# A nanobody against an RNA 2',3'-cyclic phosphodiesterase

A tryptophan sits on a beta strand of our target, the RNA 2',3'-cyclic phosphodiesterase from Chloroflexota. It belongs to a site assembled from strands, loops and helices, and against that site we set a nanobody of 118 residues. Every structure and binding effect here comes from prediction, and none from measurement.

Here is the target: MERIRSFIAIQLPPGVKAELAQLQGRLRPGTEAFVKWVEAEGIHLTLKFLGEVETGRIDGVVAAIAASVPGIGPFHLRLAGLGVFPSLARPRVVWVGVEGEVAKLLGLQRSLEVQLKPLGFPAEARAFTPHLTLGRVRERASAQEQRQLGEMVAATQFGTGSDFEVTSVSLMRSQLTPQGAIYSLISEIGL

And here is the starting nanobody: EVQLVESGGGLVQPGGSLRLSCAASGYTSGINDMGWYRQAPGKGREFVAAISRGGTTDYADSVKGRFTISRDNSKNTVYLQMNSLRAEDTAVYYCAALVFGVYPGIYWGQGTQVTVSS

The two are predicted to dock like this:
Amino acid sequence: MERIRSFIAIQLPPGVKAELAQLQGRLRPGTEAFVKWVEAEGIHLTLKFLGEVETGRIDGVVAAIAASVPGIGPFHLRLAGLGVFPSLARPRVVWVGVEGEVAKLLGLQRSLEVQLKPLGFPAEARAFTPHLTLGRVRERASAQEQRQLGEMVAATQFGTGSDFEVTSVSLMRSQLTPQGAIYSLISEIGL
Amino acid sequence: EVQLVESGGGLVQPGGSLRLSCAASGYTSGINDMGWYRQAPGKGREFVAAISRGGTTDYADSVKGRFTISRDNSKNTVYLQMNSLRAEDTAVYYCAALVFGVYPGIYWGQGTQVTVSS
Repeated sequence: MERIRSFIAIQLPPGVKAELAQLQGRLRPGTEAFVKWVEAEGIHLTLKFLGEVETGRIDGVVAAIAASVPGIGPFHLRLAGLGVFPSLARPRVVWVGVEGEVAKLLGLQRSLEVQLKPLGFPAEARAFTPHLTLGRVRERASAQEQRQLGEMVAATQFGTGSDFEVTSVSLMRSQLTPQGAIYSLISEIGL
Repeated sequence: EVQLVESGGGLVQPGGSLRLSCAASGYTSGINDMGWYRQAPGKGREFVAAISRGGTTDYADSVKGRFTISRDNSKNTVYLQMNSLRAEDTAVYYCAALVFGVYPGIYWGQGTQVTVSS
């Protein structure tokens, strides 16, 4: 009967998280009142949100993830690109993108969608756009504050970041608190 | 990757007009927003105007009613029509593209000088 808020993600090595924390530090001045910066330890590449999942269904979700990985194998990505969603004029999310073996990443995500749809987890309307969320604009932010953020992101230099190997897919729990989300590992499936 | 090339800058009298162009090449299928920023000497780069793939526009308050951004998706080109130019519009104008997907990030052109002088 208990439900847990769950999502499927690629976790990042500590060095990559440290690099992202340094970038967040460059963006943080003057924005803390209207941007909630993600704790660097919790930054990840989300593959699929599952929402609230009954604990009795978790084993079935794990099996579906395991069925999604054959043929993928480990692959490499690297940090590349600083940007925003949905637009530079009115940003709501600040992100870093990935380059490298992106075709394998997209194939993995598509395979997860195929395996999880019959379990009641249909694809979201938005296309999958790989990214690492660094911060989210608070609901109360003014249009001027959003424009300030967009200008700052546009002016911030971020070159090619660290390469990292993706060797597993993680089923994660998210616990929302007033201080932010707390993430914990439910299961890890090797590629 | 994405390359952006601006053109159309120059010297113009107050009250005059200029039309800037920015042509994108390379990975253009990933371009979401295109827009213009400007940088006057000694100042930071500031937003001027942007247009989404679907044609939604946004403008800085200082240019509303005087500047019009438009986009030709078939040519991967964005335009900035600048009317009623003022001395404070003097700056280097940079084209920007926000790219999602395979080559994600914000890409910039080299800049084109606009000088408004009596």

Numbering runs sequentially along each chain, without an antibody scheme, which makes that tryptophan the target's W95. Mutations are always in the binder. We compare each mutant with the reference, meaning the best design so far.

## CDR1 and the target loop around P86

We begin with N32K, which is predicted to improve binding. In CDR1, N32 hydrogen-bonds to the backbone of the target's P86, whereas the lysine finds no lasting partner. The gains lie elsewhere: binder D33 meets target L88, binder V102 meets the target's own V102, and binder I106 forms a backbone hydrogen bond with target L82.

Some packing against the target's E151 and V153 is lost, so the benefit may come from the nanobody settling a little differently. N32K becomes the reference.

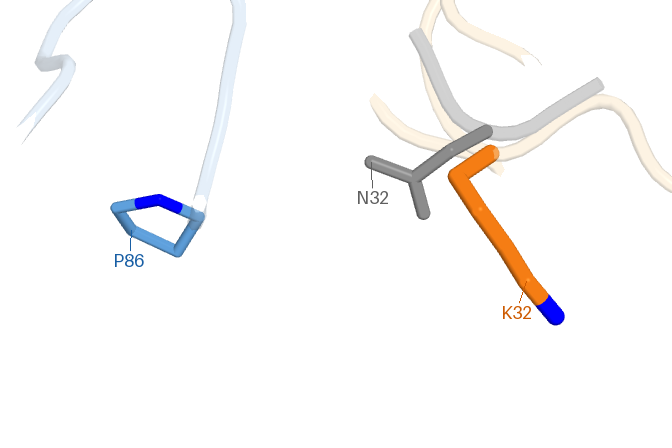
N32K beside target P86, with the old side chain in gray, the new one in orange and the target's residues in blue. In every panel, a dashed line is a polar contact in that particular model; the text follows the consensus of the predictions, so the two can differ.

## CDR3 from W95 to E99

The F100M mutant is a poorer predicted binder. Binder F100, in CDR3, lies against the target's F85, W95 and T129, and methionine reaches the same residues. However, the backbone bond from binder I106 to target L82 disappears, as does the contact between the two V102 residues. A flexible methionine may brace the loop less well than a ring.

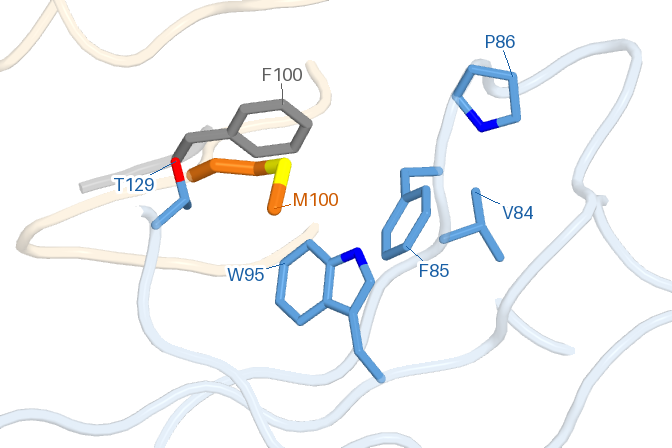
F100M with target V84, F85, P86, W95 and T129.

With Y107R, predicted binding is essentially unchanged. The binder's tyrosine only grazes target E99, while arginine forms a salt bridge with it. Perhaps the cost of taking water away from the charges cancels their attraction. We keep the tyrosine.

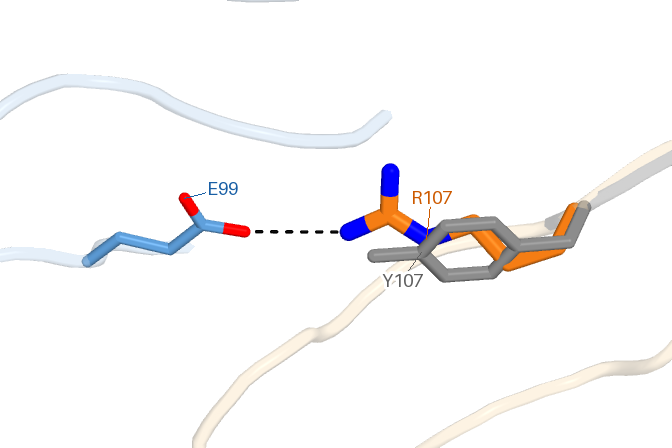
Y107R beside target E99.

V102P is predicted to impair binding severely. The binder's valine rests against target V102, on a helix, and proline gives that up for a faint touch on target V98 and E99. Proline also restricts the backbone, which may be awkward for the loop as it sits in this reference.

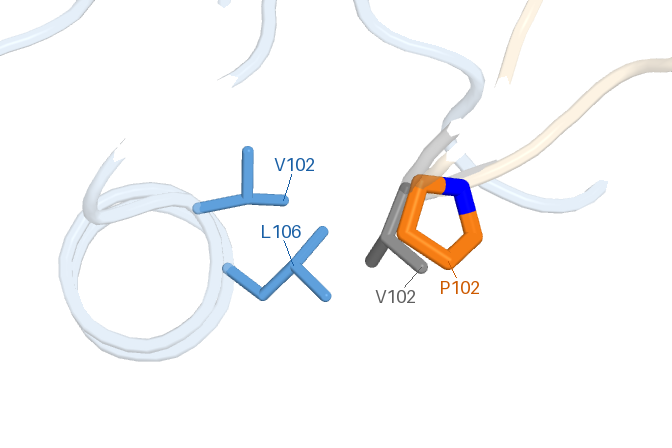
V102P with target V102 and L106.

Next is G101T, a poorer predicted binder. The binder's glycine has no steady contact, and threonine merely brushes target T129 and P130. Meanwhile, binder L98 loses target V84 and the V102 pair separates. Glycine allows backbone angles that a branched residue resists, and the loop may rely on that freedom.

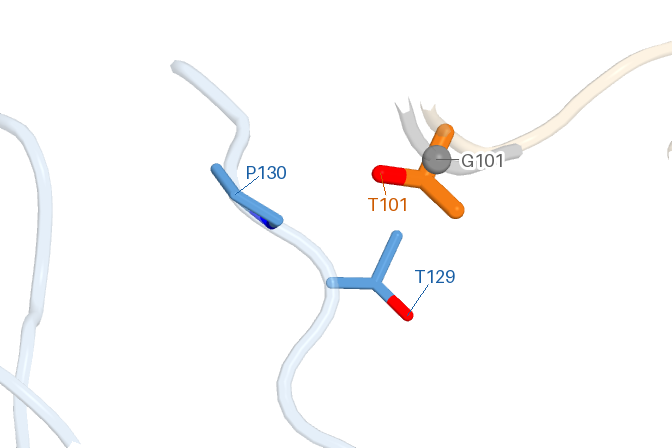
G101T near target T129 and P130.

F100L leaves predicted binding about where it was, so we retain phenylalanine. Leucine covers the same target residues, F85, W95 and T129, which suggests that an aromatic ring is optional here. Unlike methionine, it preserves the binder's backbone bond to target L82, and its branched shape may be the better substitute. The V102 pair separates here too, so that loss alone need not be costly.

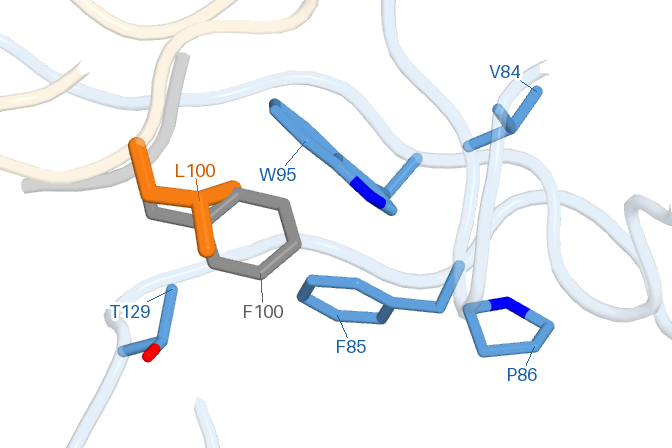
F100L with target V84, F85, P86, W95 and T129.

The P104R mutant is a far poorer predicted binder. Binder P104 nestles against target W95 and G97. With arginine, the complex cannot be modelled reliably, so we have no new contacts to read. A long, charged side chain plausibly fits badly where a compact ring meets the tryptophan.

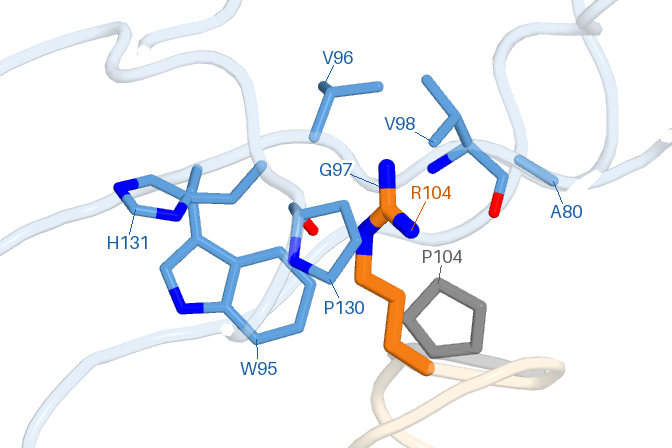
P104R, laid onto the reference pose, with target W95, G97, P130 and their neighbors.

P104M is also predicted to impair binding, though less drastically. Methionine keeps target W95 and G97 and extends to T129, but binder F100 loses its own contact with T129. The longer chain may crowd its neighbor. Taken together, the substitutions suggest that proline's compactness and rigidity suit this spot.

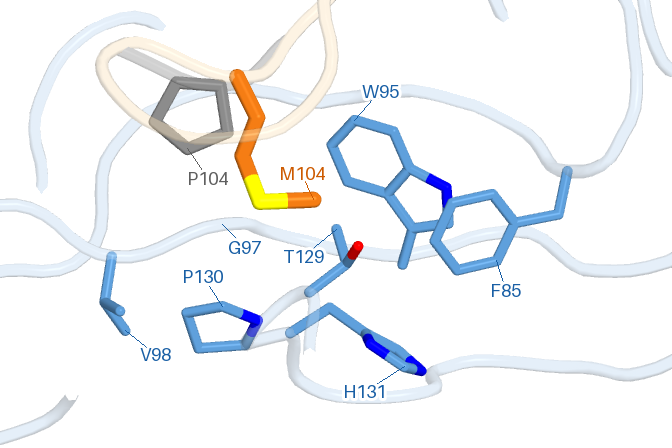
P104M with target F85, W95, G97, T129 and nearby residues.

For Y103N, we see a large drop in predicted binding. Binder Y103 lies against target E99, and asparagine replaces that packing with a hydrogen bond. The new bond apparently cannot make up for the broad ring, which may both cover the glutamate and support CDR3.

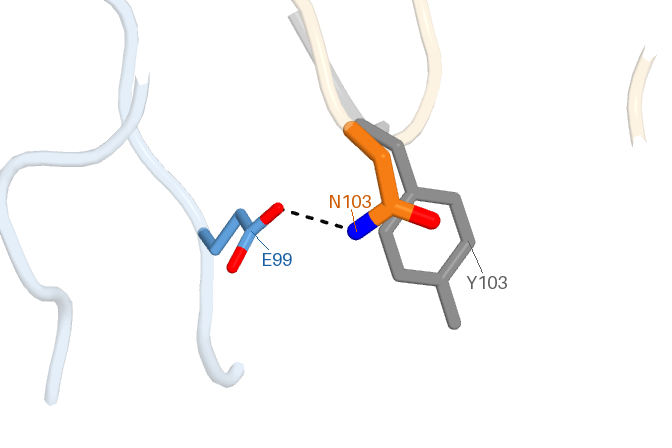
Y103N beside target E99.

## The strand at L82 and G83

I106V is predicted to impair binding greatly. Binder I106 contacts target G83 and L88 while pairing its backbone with L82. Valine keeps that pairing and L88, and picks up target A154, but it no longer covers G83. Binder D33 also loses target L88. Because glycine leaves room above a strand, isoleucine's extra carbon may be what fills the space.

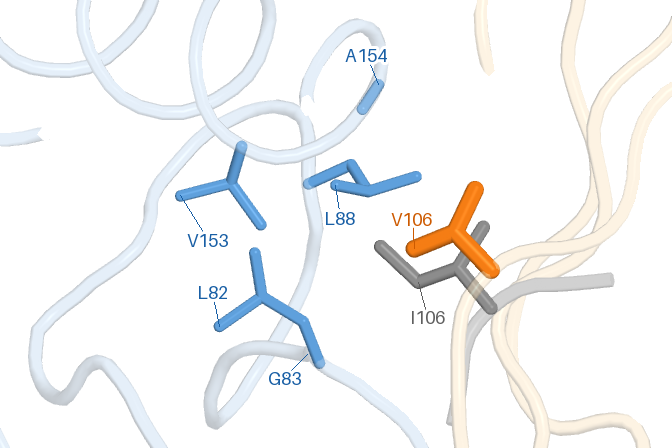
I106V with target L82, G83, L88, V153 and A154.

## CDR2 and the arginines R90 and R147

D58P gives a much poorer predicted binder. In CDR2, D58 touches target A89 and forms salt bridges with target R90 and R147. Proline keeps only the alanine contact, and the backbone bond between binder I106 and target L82 goes as well. The missing charge is a likely cause, although proline could also disturb the backbone.

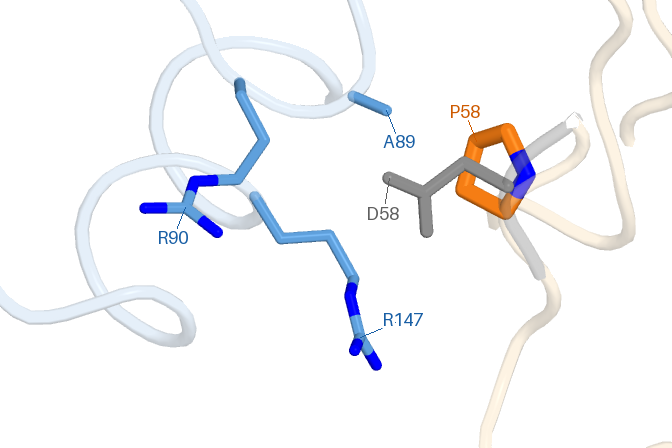
D58P with target A89, R90 and R147.

D58T, too, is predicted to impair binding sharply. Threonine again keeps target A89 and loses the salt bridges, this time without proline's backbone constraint and with the bond to target L82 intact. That points to the aspartate's negative charge as what these arginines need.

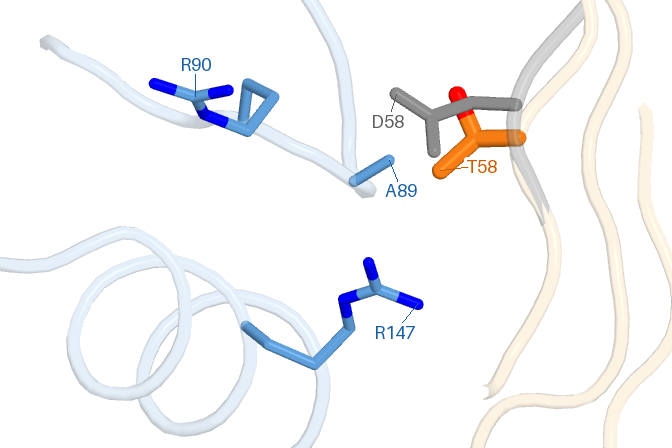
D58T with target A89, R90 and R147.

## CDR3 from A80 to L106

Turning to G105R, we find a better predicted binder. The binder's glycine only skims target G81, L82 and W95, whereas arginine lies along target A80 and G81. It makes no salt bridge, so its long side chain seems to serve as a packing surface over these small residues.

The rest of the loop adjusts. Binder G101 gains a backbone hydrogen bond to target T129, and binder P104 trades target G97 for T129 and P130, while the V102 pair loosens. These shifts may share in the benefit. N32K/G105R is now the reference.

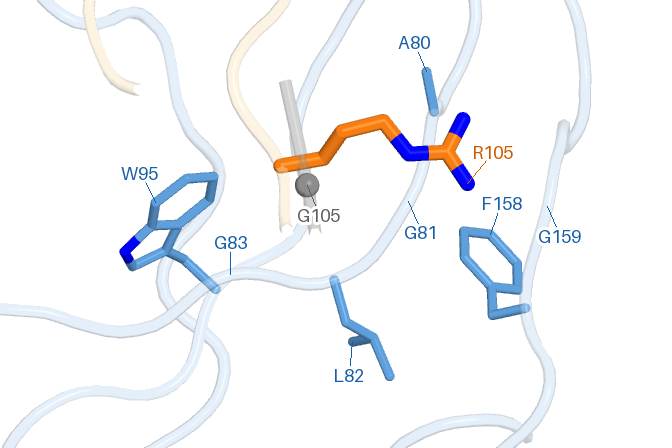
G105R with target A80, G81, L82, W95 and their neighbors.

Y103L is a far poorer predicted binder than this reference. Leucine still lies against target E99, as the binder's tyrosine does, so the contacts do not explain the drop. Since asparagine also fares badly, we can infer that something particular to tyrosine matters, perhaps its size or flat ring.

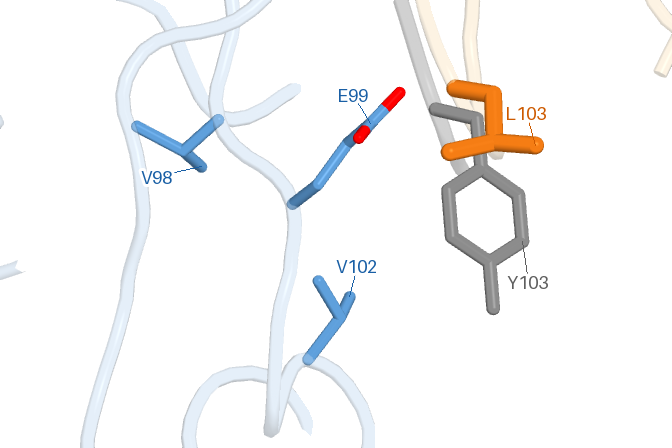
Y103L with target V98, E99 and V102.

A96N is predicted to impair binding heavily. Binder A96, at the base of CDR3, makes only glancing contact with target L88, and the mutant yields no trustworthy binding pose. There may be too little room here for a larger, polar side chain.

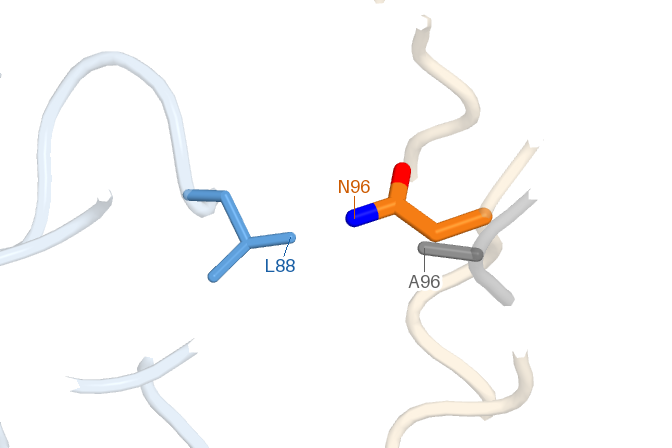
A96N near target L88.

On this reference, V102P makes no appreciable difference to predicted binding and is not kept. The binder's valine now only brushes target V102 and L106, and proline settles against L106. The same mutation is very costly before G105R, so the adjusted loop seems to accommodate it. A mutation's effect can depend on its background.

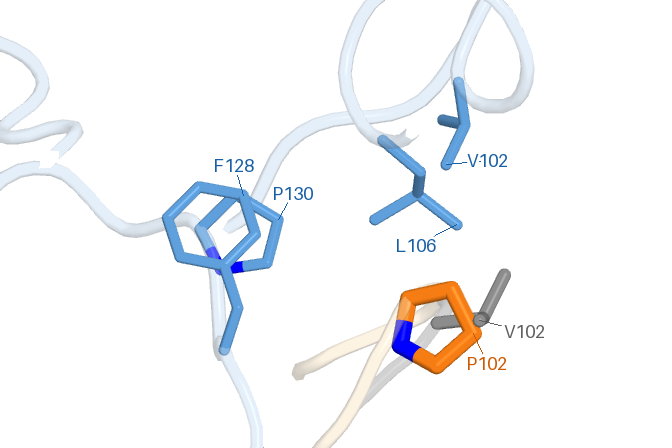
V102P with target V102, L106, F128 and P130.

The V102Q mutant is likewise a comparable predicted binder. Glutamine also turns the valine's light touch into packing against target L106. With such different side chains tolerated, this position appears to contribute little in the present loop, and valine stays.

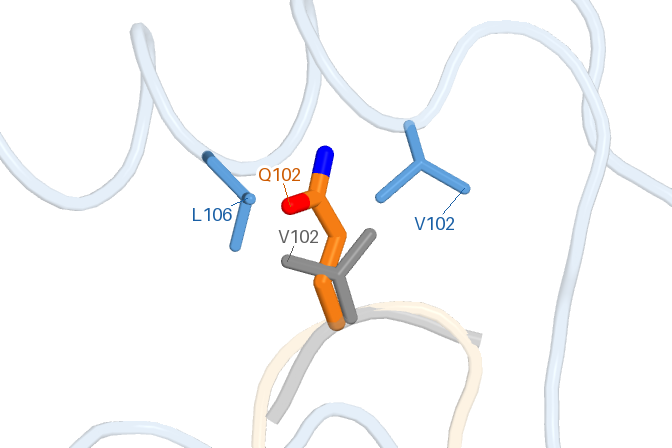
V102Q with target V102 and L106.

## The base of CDR3 and target L88

A96P is predicted to impair binding by a wide margin. Proline presses on target L88 more fully than the binder's alanine does, and binder Y37 gains packing and a hydrogen bond there. But binder D33 loses its own packing and hydrogen bond with L88, and Y37 leaves target A154. As with asparagine, a larger residue may upset the arrangement around this leucine.

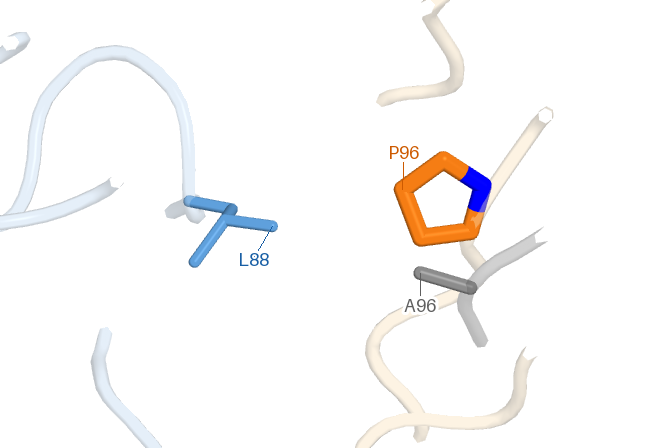
A96P beside target L88.

## What this target wants

The best design overall is N32K/G105R, a far better predicted binder than the starting nanobody, with a confidently modelled interface.

Its sequence is: EVQLVESGGGLVQPGGSLRLSCAASGYTSGIKDMGWYRQAPGKGREFVAAISRGGTTDYADSVKGRFTISRDNSKNTVYLQMNSLRAEDTAVYYCAALVFGVYPRIYWGQGTQVTVSS

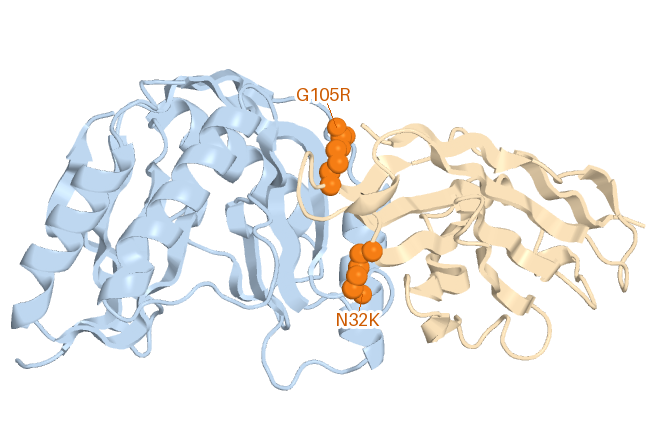
The final complex, with the target in pale blue, the binder in pale orange and the side chains changed by N32K/G105R as orange spheres.

The predictions favor a close-fitting CDR3 across the target's strands. On the binder, that means phenylalanine or leucine at 100 against target F85 and W95, proline at 104 against W95, and isoleucine at 106 over G83 and L88. They also favor glycine at 101, tyrosine at 103 against target E99, arginine at 105 along target A80 and G81, and a small alanine at 96.

Beyond CDR3, they favor aspartate at binder position 58, facing target R90 and R147, and lysine at 32, whose benefit seems indirect. Binder D33, L98 and the framework residues Y37, R45, F47 and W108 also line the modelled interface, though no mutant tests them.

The predictions argue against removing the charge at 58, enlarging 96 or 104, shortening 106, using methionine at 100 or giving up the ring at 103. Position 102 appears permissive, but proline is tolerated there only with G105R in place. An added salt bridge or hydrogen bond to target E99 brings no predicted gain in these mutants, so judge each new contact together with whatever it displaces.